A tyrosine on one of the target's strands offered a binder two things at once: an aromatic ring to lean against and a stretch of backbone to hydrogen-bond with. Beside it lay a helix bearing isoleucines and lysines, and around it ran polar, charged loops. The target was the signal recognition particle 19 kDa protein from Archaea, and the binder was a nanobody. Nothing you will see here was measured, since every structure and every effect on binding was a computed prediction.

The target sequence: MRDHSKWVIWPEYLDARRSRKEGRRVPLNLAIPKPTIKEIIKSAKMLDLNPVYVEDKKYPKNWWASKGLVLVDKKASKEKILKMIAQKIRELRST

The starting nanobody: EVQLVESGGGLVQAGGSLRLSCVASGINASLNWVAWYRQPPGNERDWVATISPRNINYADSVKGRFTVSRDNAKNTLYLQMNSLEPEDTATYYCWDYDRLIWGQGTLVTVSS

Computed backbone of the complex, before any changes:
Amino acid sequence: MRDHSKWVIWPEYLDARRSRKEGRRVPLNLAIPKPTIKEIIKSAKMLDLNPVYVEDKKYPKNWWASKGLVLVDKKASKEKILKMIAQKIRELRST
Amino acid sequence: EVQLVESGGGLVQAGGSLRLSCVASGINASLNWVAWYRQPPGNERDWVATISPRNINYADSVKGRFTVSRDNAKNTLYLQMNSLEPEDTATYYCWDYDRLIWGQGTLVTVSS
């Protein structure tokens, strides 16, 4: 039986406009300005991470603009997953 | 331009069953990556189940009691709810992960 617990992915984790103190968790060279829930969902679908959208949560240091979060499968460490999603979004924006 | 319309909600006794439907209508109204959510009275909308091209996943609270299925010919998502309990009382919504749209909801009330 597999563990079905999930990683919480906030858009703020990937946002190039935010400092690490403001919530960014990926290096600036991998981050994306203004990442959206739509982009995170699409990236997680393409990465086979079985995304679950959670609409009603607000990121504390961005409560006024926060649009919720996405839960994804724990197929790797949270840090690795965040980098994979960020890179997928960058690829989607390039095409 | 695509709309999702849920139906099949109603009043049912504890231990009973209901089958909900979510019909997609409009141009190119296919359902591919879709989910059921529910909103208990006075609470936030909670995830129930997702059906995708690859798999089906359920929230722990409904595993073994609820079954999701899809009829692609009818552009319809189903939720079979068995062994209903009063805590299953909620408005049930379908959600389309491709279009990022919600249905209008259908109310399920489970009486003790």
């Amino acid at each position: 039986m597999r563990d079905h617990s999930k990683w919480v992915i906030w858009p703020e984790y990937l946002d190039a406009r935010r400092s690490r103190k403001e919530g960014r968790r990926v290096p600036l060279n991998l981050a994306i300005p203004k990442p959206t829930i739509k982009e995170i969902i699409k990236s997680a679908k393409m990465l086979d991470l079985n995304p679950v959208y959670v609409e009603d949560k607000k990121y504390p240091k961005n409560w006024w603009a926060s649009k919720g979060l996405v839960l994804v499968d724990k197929k790797a460490s949270k840090e690795k997953i965040l980098k994979m999603i960020a890179q997928k979004i960058r690829e989607l924006r390039s095409t | 331009e695509v709309q999702l319309v849920e139906s099949g909600g109603g009043l049912v006794q504890a231990g009973g069953s209901l089958r909900l439907s979510c019909v997609a209508s409009g141009i190119n109204a296919s359902l591919n990556w879709v989910a059921w959510y529910r909103q208990p009275p006075g609470n936030e909308r909670d995830w129930v189940a997702t059906i995708s091209p690859r798999n089906i996943n359920y929230a722990d609270s409904v595993k073994g009691r609820f079954t999701v299925s899809r009829d692609n010919a009818k552009n319809t998502l189903y939720l079979q709810m068995n062994s209903l309990e009063p805590e299953d009382t909620a408005t049930y919504y379908c959600w389309d992960y491709d279009r990022l749209i919600w249905g209008q909801g259908t109310l399920v009330t489970v009486s003790s």

Residues are numbered straight along each chain, with no antibody numbering scheme. That tyrosine was the target's Tyr53. At the start, the nanobody's Tyr37 and Tyr97 hydrogen-bonded to its backbone, while Trp95 and Trp102 rested against it. Framework residues Glu44 and Arg45 formed salt bridges with the target's Lys57 and Glu55. Each mutant was a substitution in the nanobody, compared with the best design so far, which we will call the baseline.

We began in CDR3 with leucine 100 to threonine, which ranked far lower. The leucine had lain against the target's Lys38, whereas the mutant could not be docked with confidence. A lysine has a long hydrocarbon stem, and the short, polar threonine probably covered it poorly.

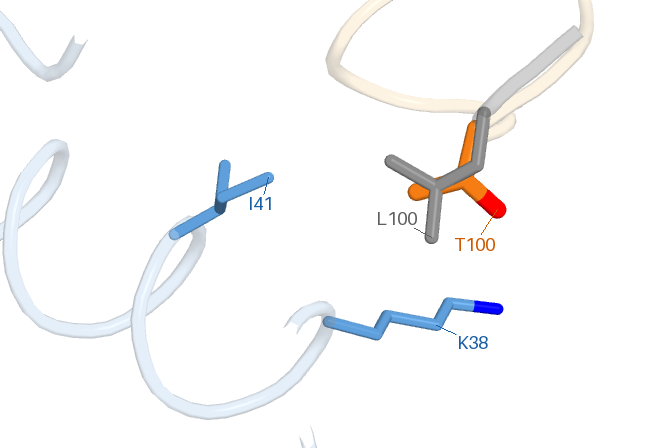
Leucine 100 to threonine beside the target's Lys38 and Ile41, with the old side chain gray, the new one orange and target residues blue. Here and below, any dashes link polar atoms that lie close in one sampled model; only those that persist from model to model count as bonds in the text.

With leucine 100 to tryptophan, the modelled interface improved. The indole kept the contact with the target's Lys38 and extended to Ile37, Ile41 and Tyr53, suggesting a hydrophobic patch wider than leucine could cover. Elsewhere, the nanobody's Tyr37 settled against Tyr53, although its Tyr97 lost the backbone hydrogen bond there. This mutant became the baseline.

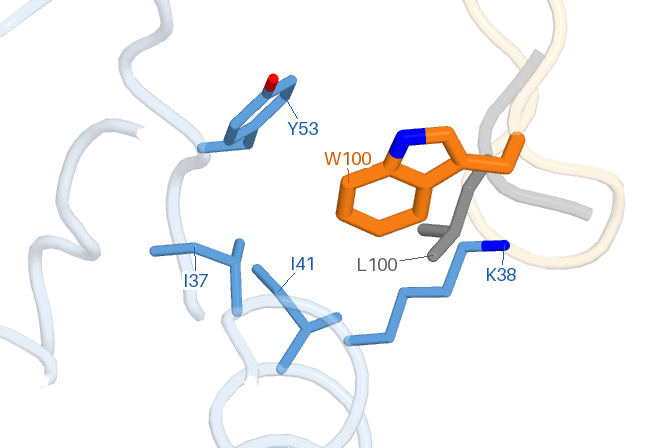
Leucine 100 to tryptophan, with the target's Ile37, Lys38, Ile41 and Tyr53.

In CDR2, asparagine 55 to tyrosine was predicted to bind far worse. The asparagine had hydrogen-bonded to the target's Asn50; the tyrosine pressed against Asn50 and Asp48 and hydrogen-bonded to the latter. Farther off, the nanobody's Tyr97 shifted from the target's Pro51 to Tyr53, and its Trp102 lost hold of Tyr53. The rigid ring may have won its local contacts at the expense of the wider fit.

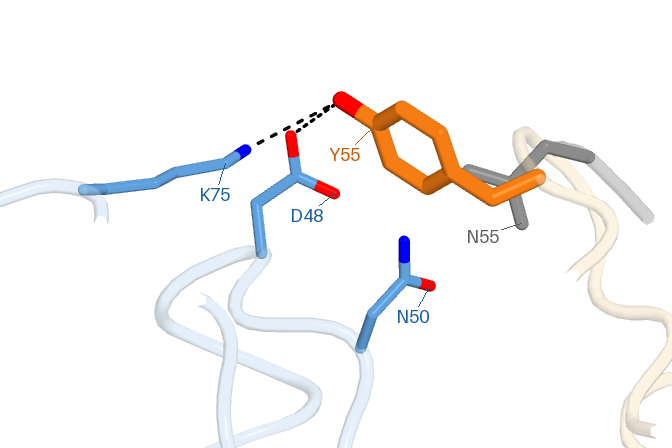
Asparagine 55 to tyrosine near the target's Asp48, Asn50 and Lys75.

Aspartate 98 to tyrosine was predicted to be severely damaging. This CDR3 aspartate had formed a salt bridge with the target's Lys45, and the mutant yielded no reliable binding arrangement. Losing the negative charge, adding a bulky ring, or both could have been responsible.

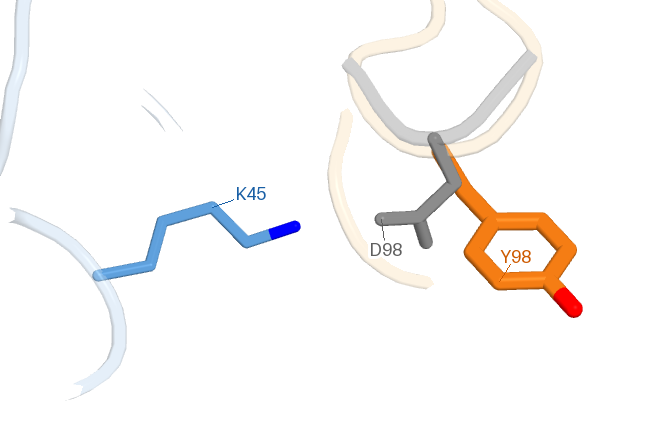
Aspartate 98 to tyrosine, overlaid on the earlier design's pose, with the target's Lys45.

Arginine 54 to lysine ranked about the same. The arginine in CDR2 had both lain against the target's Asp48 and formed a salt bridge with it, and lysine retained only the bridge. Either positive side chain seemed to serve, and the baseline kept its arginine.

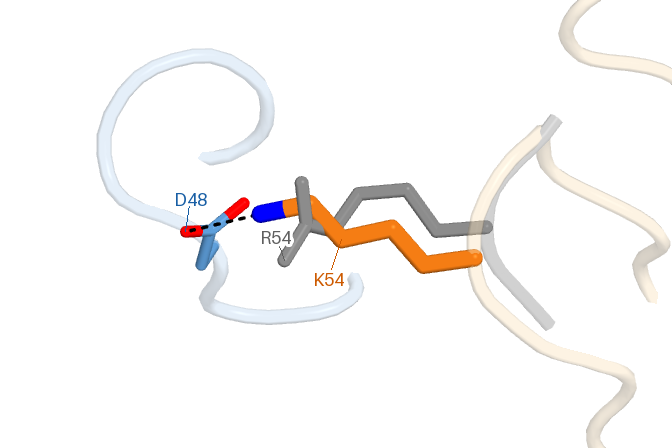
Arginine 54 to lysine next to the target's Asp48.

Asparagine 57 to tyrosine, also in CDR2, ranked worse. The asparagine had only grazed the target's Asn50, while the tyrosine sat against it and made a hydrogen bond. Those contacts did not explain the decline, a reminder that touching more of a target need not make a better design.

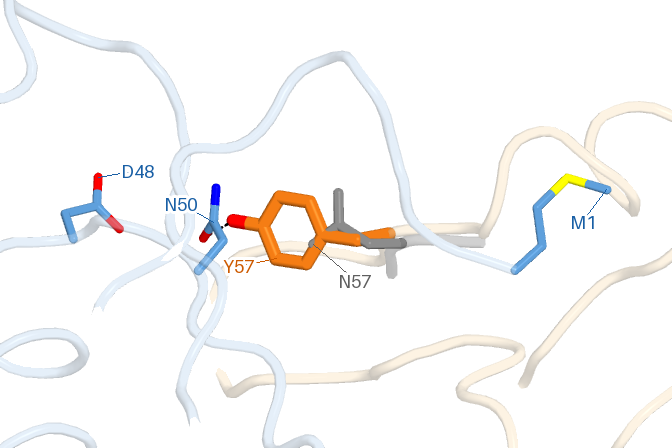
Asparagine 57 to tyrosine, with the target's Met1, Asp48 and Asn50.

On changing tryptophan 100 to methionine, the modelled interface deteriorated. Methionine still reached the target's Lys38 and Ile41 but let go of Ile37 and Tyr53. The nanobody's Tyr97 recovered its backbone hydrogen bond to Tyr53 and gave up its packing with Pro51. A slender hydrophobic chain apparently could not stand in for the broad ring.

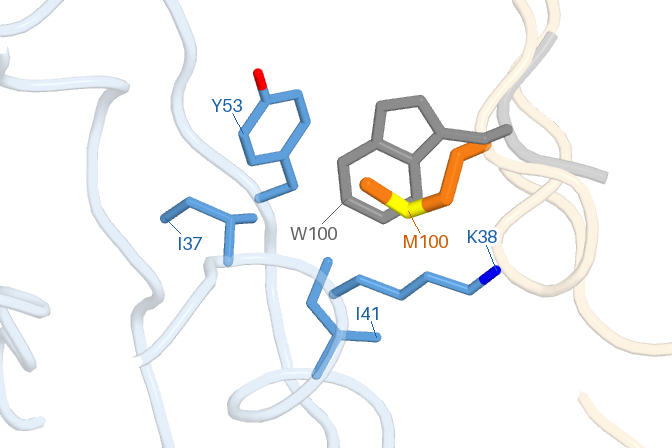
Tryptophan 100 to methionine among the target's Ile37, Lys38, Ile41 and Tyr53.

Asparagine 57 to glutamate was predicted to bind worse. In place of a glancing contact with the target's Asn50, the glutamate formed a salt bridge with Lys6, but it also came close to the negative Asp73. Repulsion may have outweighed the new attraction. The nanobody's Tyr97 also moved from the target's Pro51 to Tyr53.

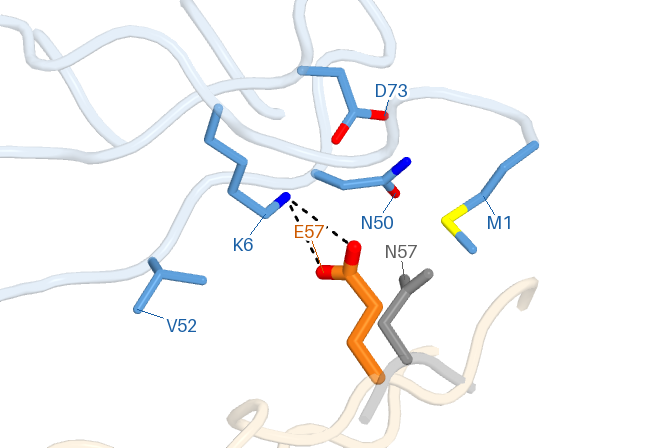
Asparagine 57 to glutamate, with the target's Met1, Lys6, Asn50, Val52 and Asp73.

In CDR1, tryptophan 33 to serine ranked far lower. The tryptophan had covered the target's Lys45 and Pro51, whereas serine offered just a hydrogen bond to Lys45. The nanobody's Asn55 picked up contacts with the target's Asp48 and Asn50, but such polar gains seemed a poor exchange for a large buried surface.

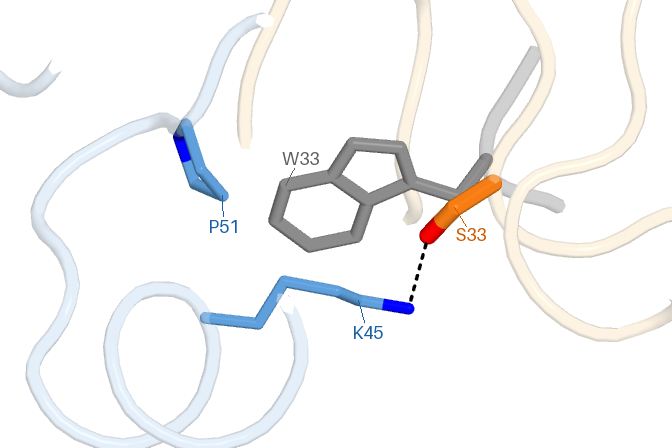
Tryptophan 33 to serine beside the target's Lys45 and Pro51.

Serine 52 to aspartate, in CDR2, was predicted to be advantageous. The serine had made no lasting contact, while the aspartate lay against the target's Lys45. Its charge plausibly suited that lysine, although no salt bridge was modelled.

The surroundings changed as well. The nanobody's Trp33 reached the target's Ile41, its Asn57 hydrogen-bonded to Asn50, and its Tyr97 left Pro51 and regained the Tyr53 backbone. Its Arg54 lost the salt bridge to Asp48. The benefit may have come partly from this resettling, and the new baseline carried both Asp52 and Trp100.

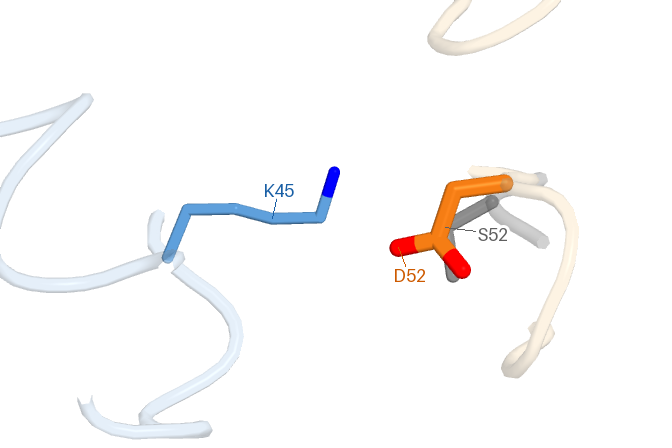
Serine 52 to aspartate next to the target's Lys45.

Arginine 54 to lysine, tried on this baseline, left the ranking essentially unchanged. The arginine by now had no consistent partner, and lysine restored the salt bridge to the target's Asp48. That bridge appeared to be worth little, perhaps because water competes well for exposed charges. The substitution was not retained.

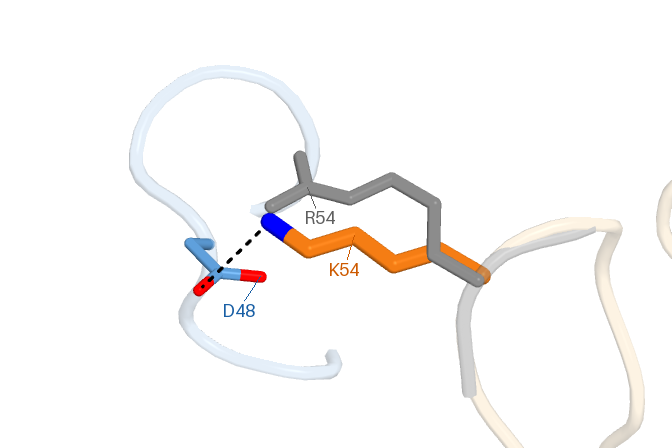
Arginine 54 to lysine in the Asp52 design, with the target's Asp48.

Asparagine 55 to arginine was predicted to be tolerated, with no clear gain. Where asparagine had only brushed the target's Asp48 and Asn50, arginine made a salt bridge to the first and a hydrogen bond to the second. The nanobody's Arg54 also rejoined Asp48, but its Asp52 came away from Lys45, so gains and losses may have cancelled. A flexible chain seemed easier to house here than tyrosine had been on the earlier baseline. Asparagine stayed.

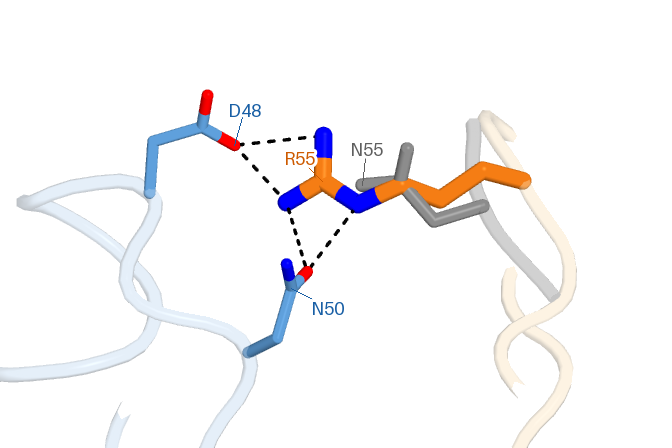
Asparagine 55 to arginine near the target's Asp48 and Asn50.

Tryptophan 100 to glutamine ranked far worse. The ring had spanned the target's Ile37, Lys38, Ile41 and Tyr53, and without it no trustworthy complex emerged. Glutamine is about as long as methionine but ends in a polar amide. Together with the threonine mutant, it suggested that this patch needed a hydrophobic partner.

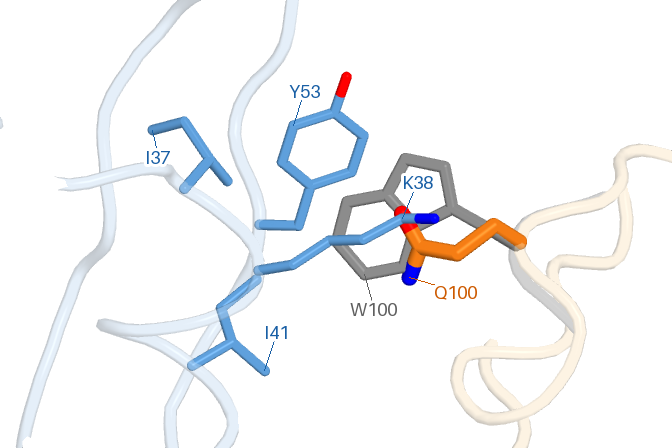
Tryptophan 100 to glutamine, superimposed on the earlier design's pose, with the target's Ile37, Lys38, Ile41 and Tyr53.

Valine 34 to alanine, in CDR1, ranked level with the baseline. Neither side chain engaged the target in any sustained way, which probably explained the indifference, and valine was kept.

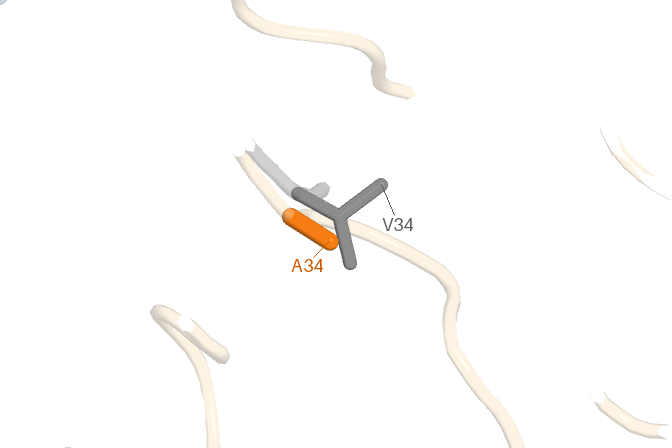
Valine 34 to alanine, with no target residue near enough to draw.

For proline 53 to serine in the nanobody's CDR2, predicted binding hardly changed. Neither residue held a contact with the target, and the loop seemed not to depend on proline's rigidity. The baseline stood.

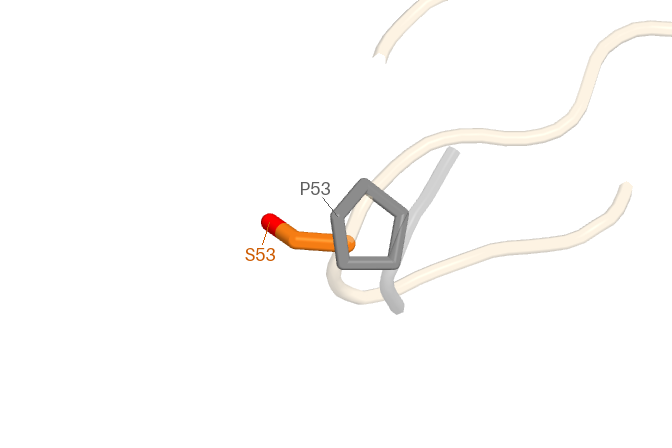
Proline 53 to serine, with no target residue close enough to show.

Tyrosine 58 to glycine was predicted to be neutral. This CDR2 position made no regular contact before or after, but its neighbour Asn57 lost both its hydrogen bond and its packing with the target's Asn50. That contact therefore looked dispensable, though the substitution was not adopted.

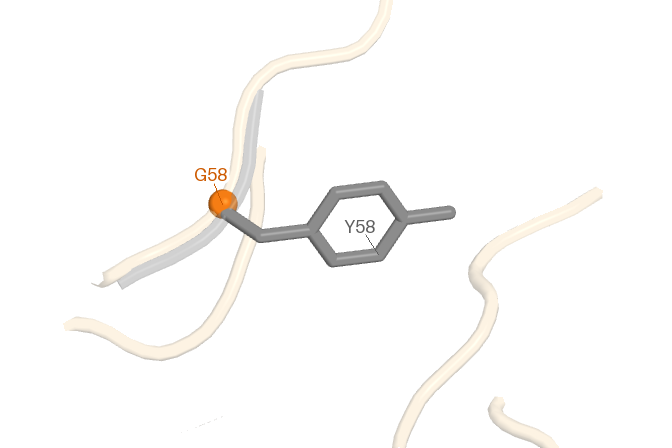
Tyrosine 58 to glycine, with no target residue within drawing range.

Asparagine 57 to glutamine ranked neither higher nor lower. The longer amide still lay against the target's Asn50 but dropped the hydrogen bond, again suggesting that the bond contributed little. Asparagine remained in place.

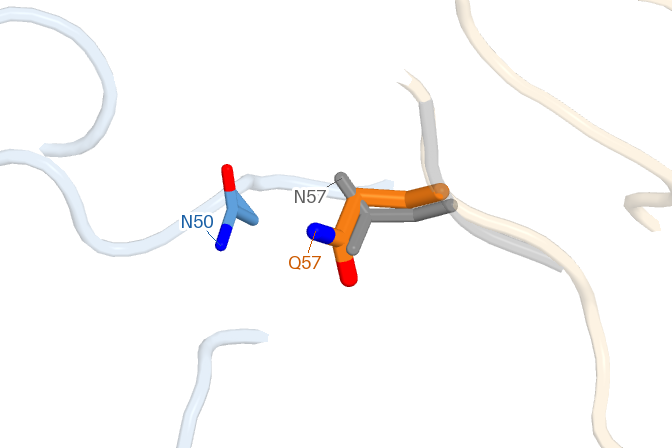
Asparagine 57 to glutamine beside the target's Asn50.

The best design overall thus carried two substitutions, leucine 100 to tryptophan and serine 52 to aspartate. It ranked far higher than the starting nanobody, and its interface was predicted with moderate confidence.

Its sequence: EVQLVESGGGLVQAGGSLRLSCVASGINASLNWVAWYRQPPGNERDWVATIDPRNINYADSVKGRFTVSRDNAKNTLYLQMNSLEPEDTATYYCWDYDRWIWGQGTLVTVSS

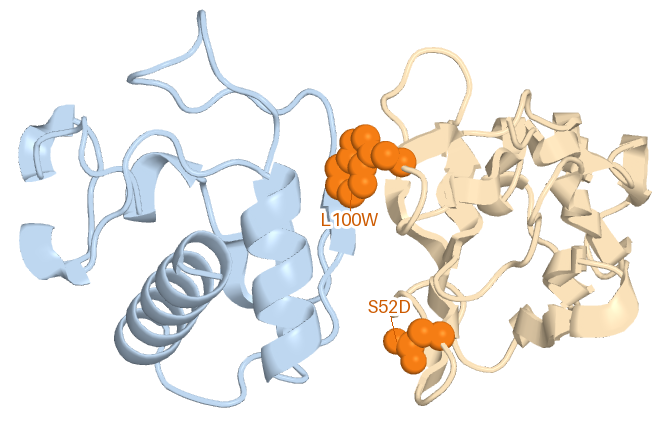
The whole final complex, with the target pale blue, the nanobody pale orange and the side chains that differ from the start as orange spheres.

So what did this target want? Above all, the predictions favored broad aromatic side chains on its helix: tryptophan at nanobody position 100 across Ile37, Lys38, Ile41 and Tyr53, and tryptophan at 33 over Ile41, Lys45 and Pro51. They also favored aspartates near the target's Lys45, at nanobody positions 52 and 98, although the salt bridge from 98 was not evident in the final model. The nanobody's Tyr37, Trp95, Tyr97 and Trp102 gathered around the target's Tyr53, supported by framework salt bridges to Glu55 and Lys57, but those positions were never varied.

Along the target's Asp48 and Asn50, the predictions accepted arginine or lysine at nanobody position 54, asparagine or arginine at 55, and a neutral amide at 57, with little reward for extra polar bonds. What they advised against was a smaller or polar side chain at 100, serine at 33, tyrosine at 55, 57 or 98, and a negative charge at 57 within reach of the target's Asp73.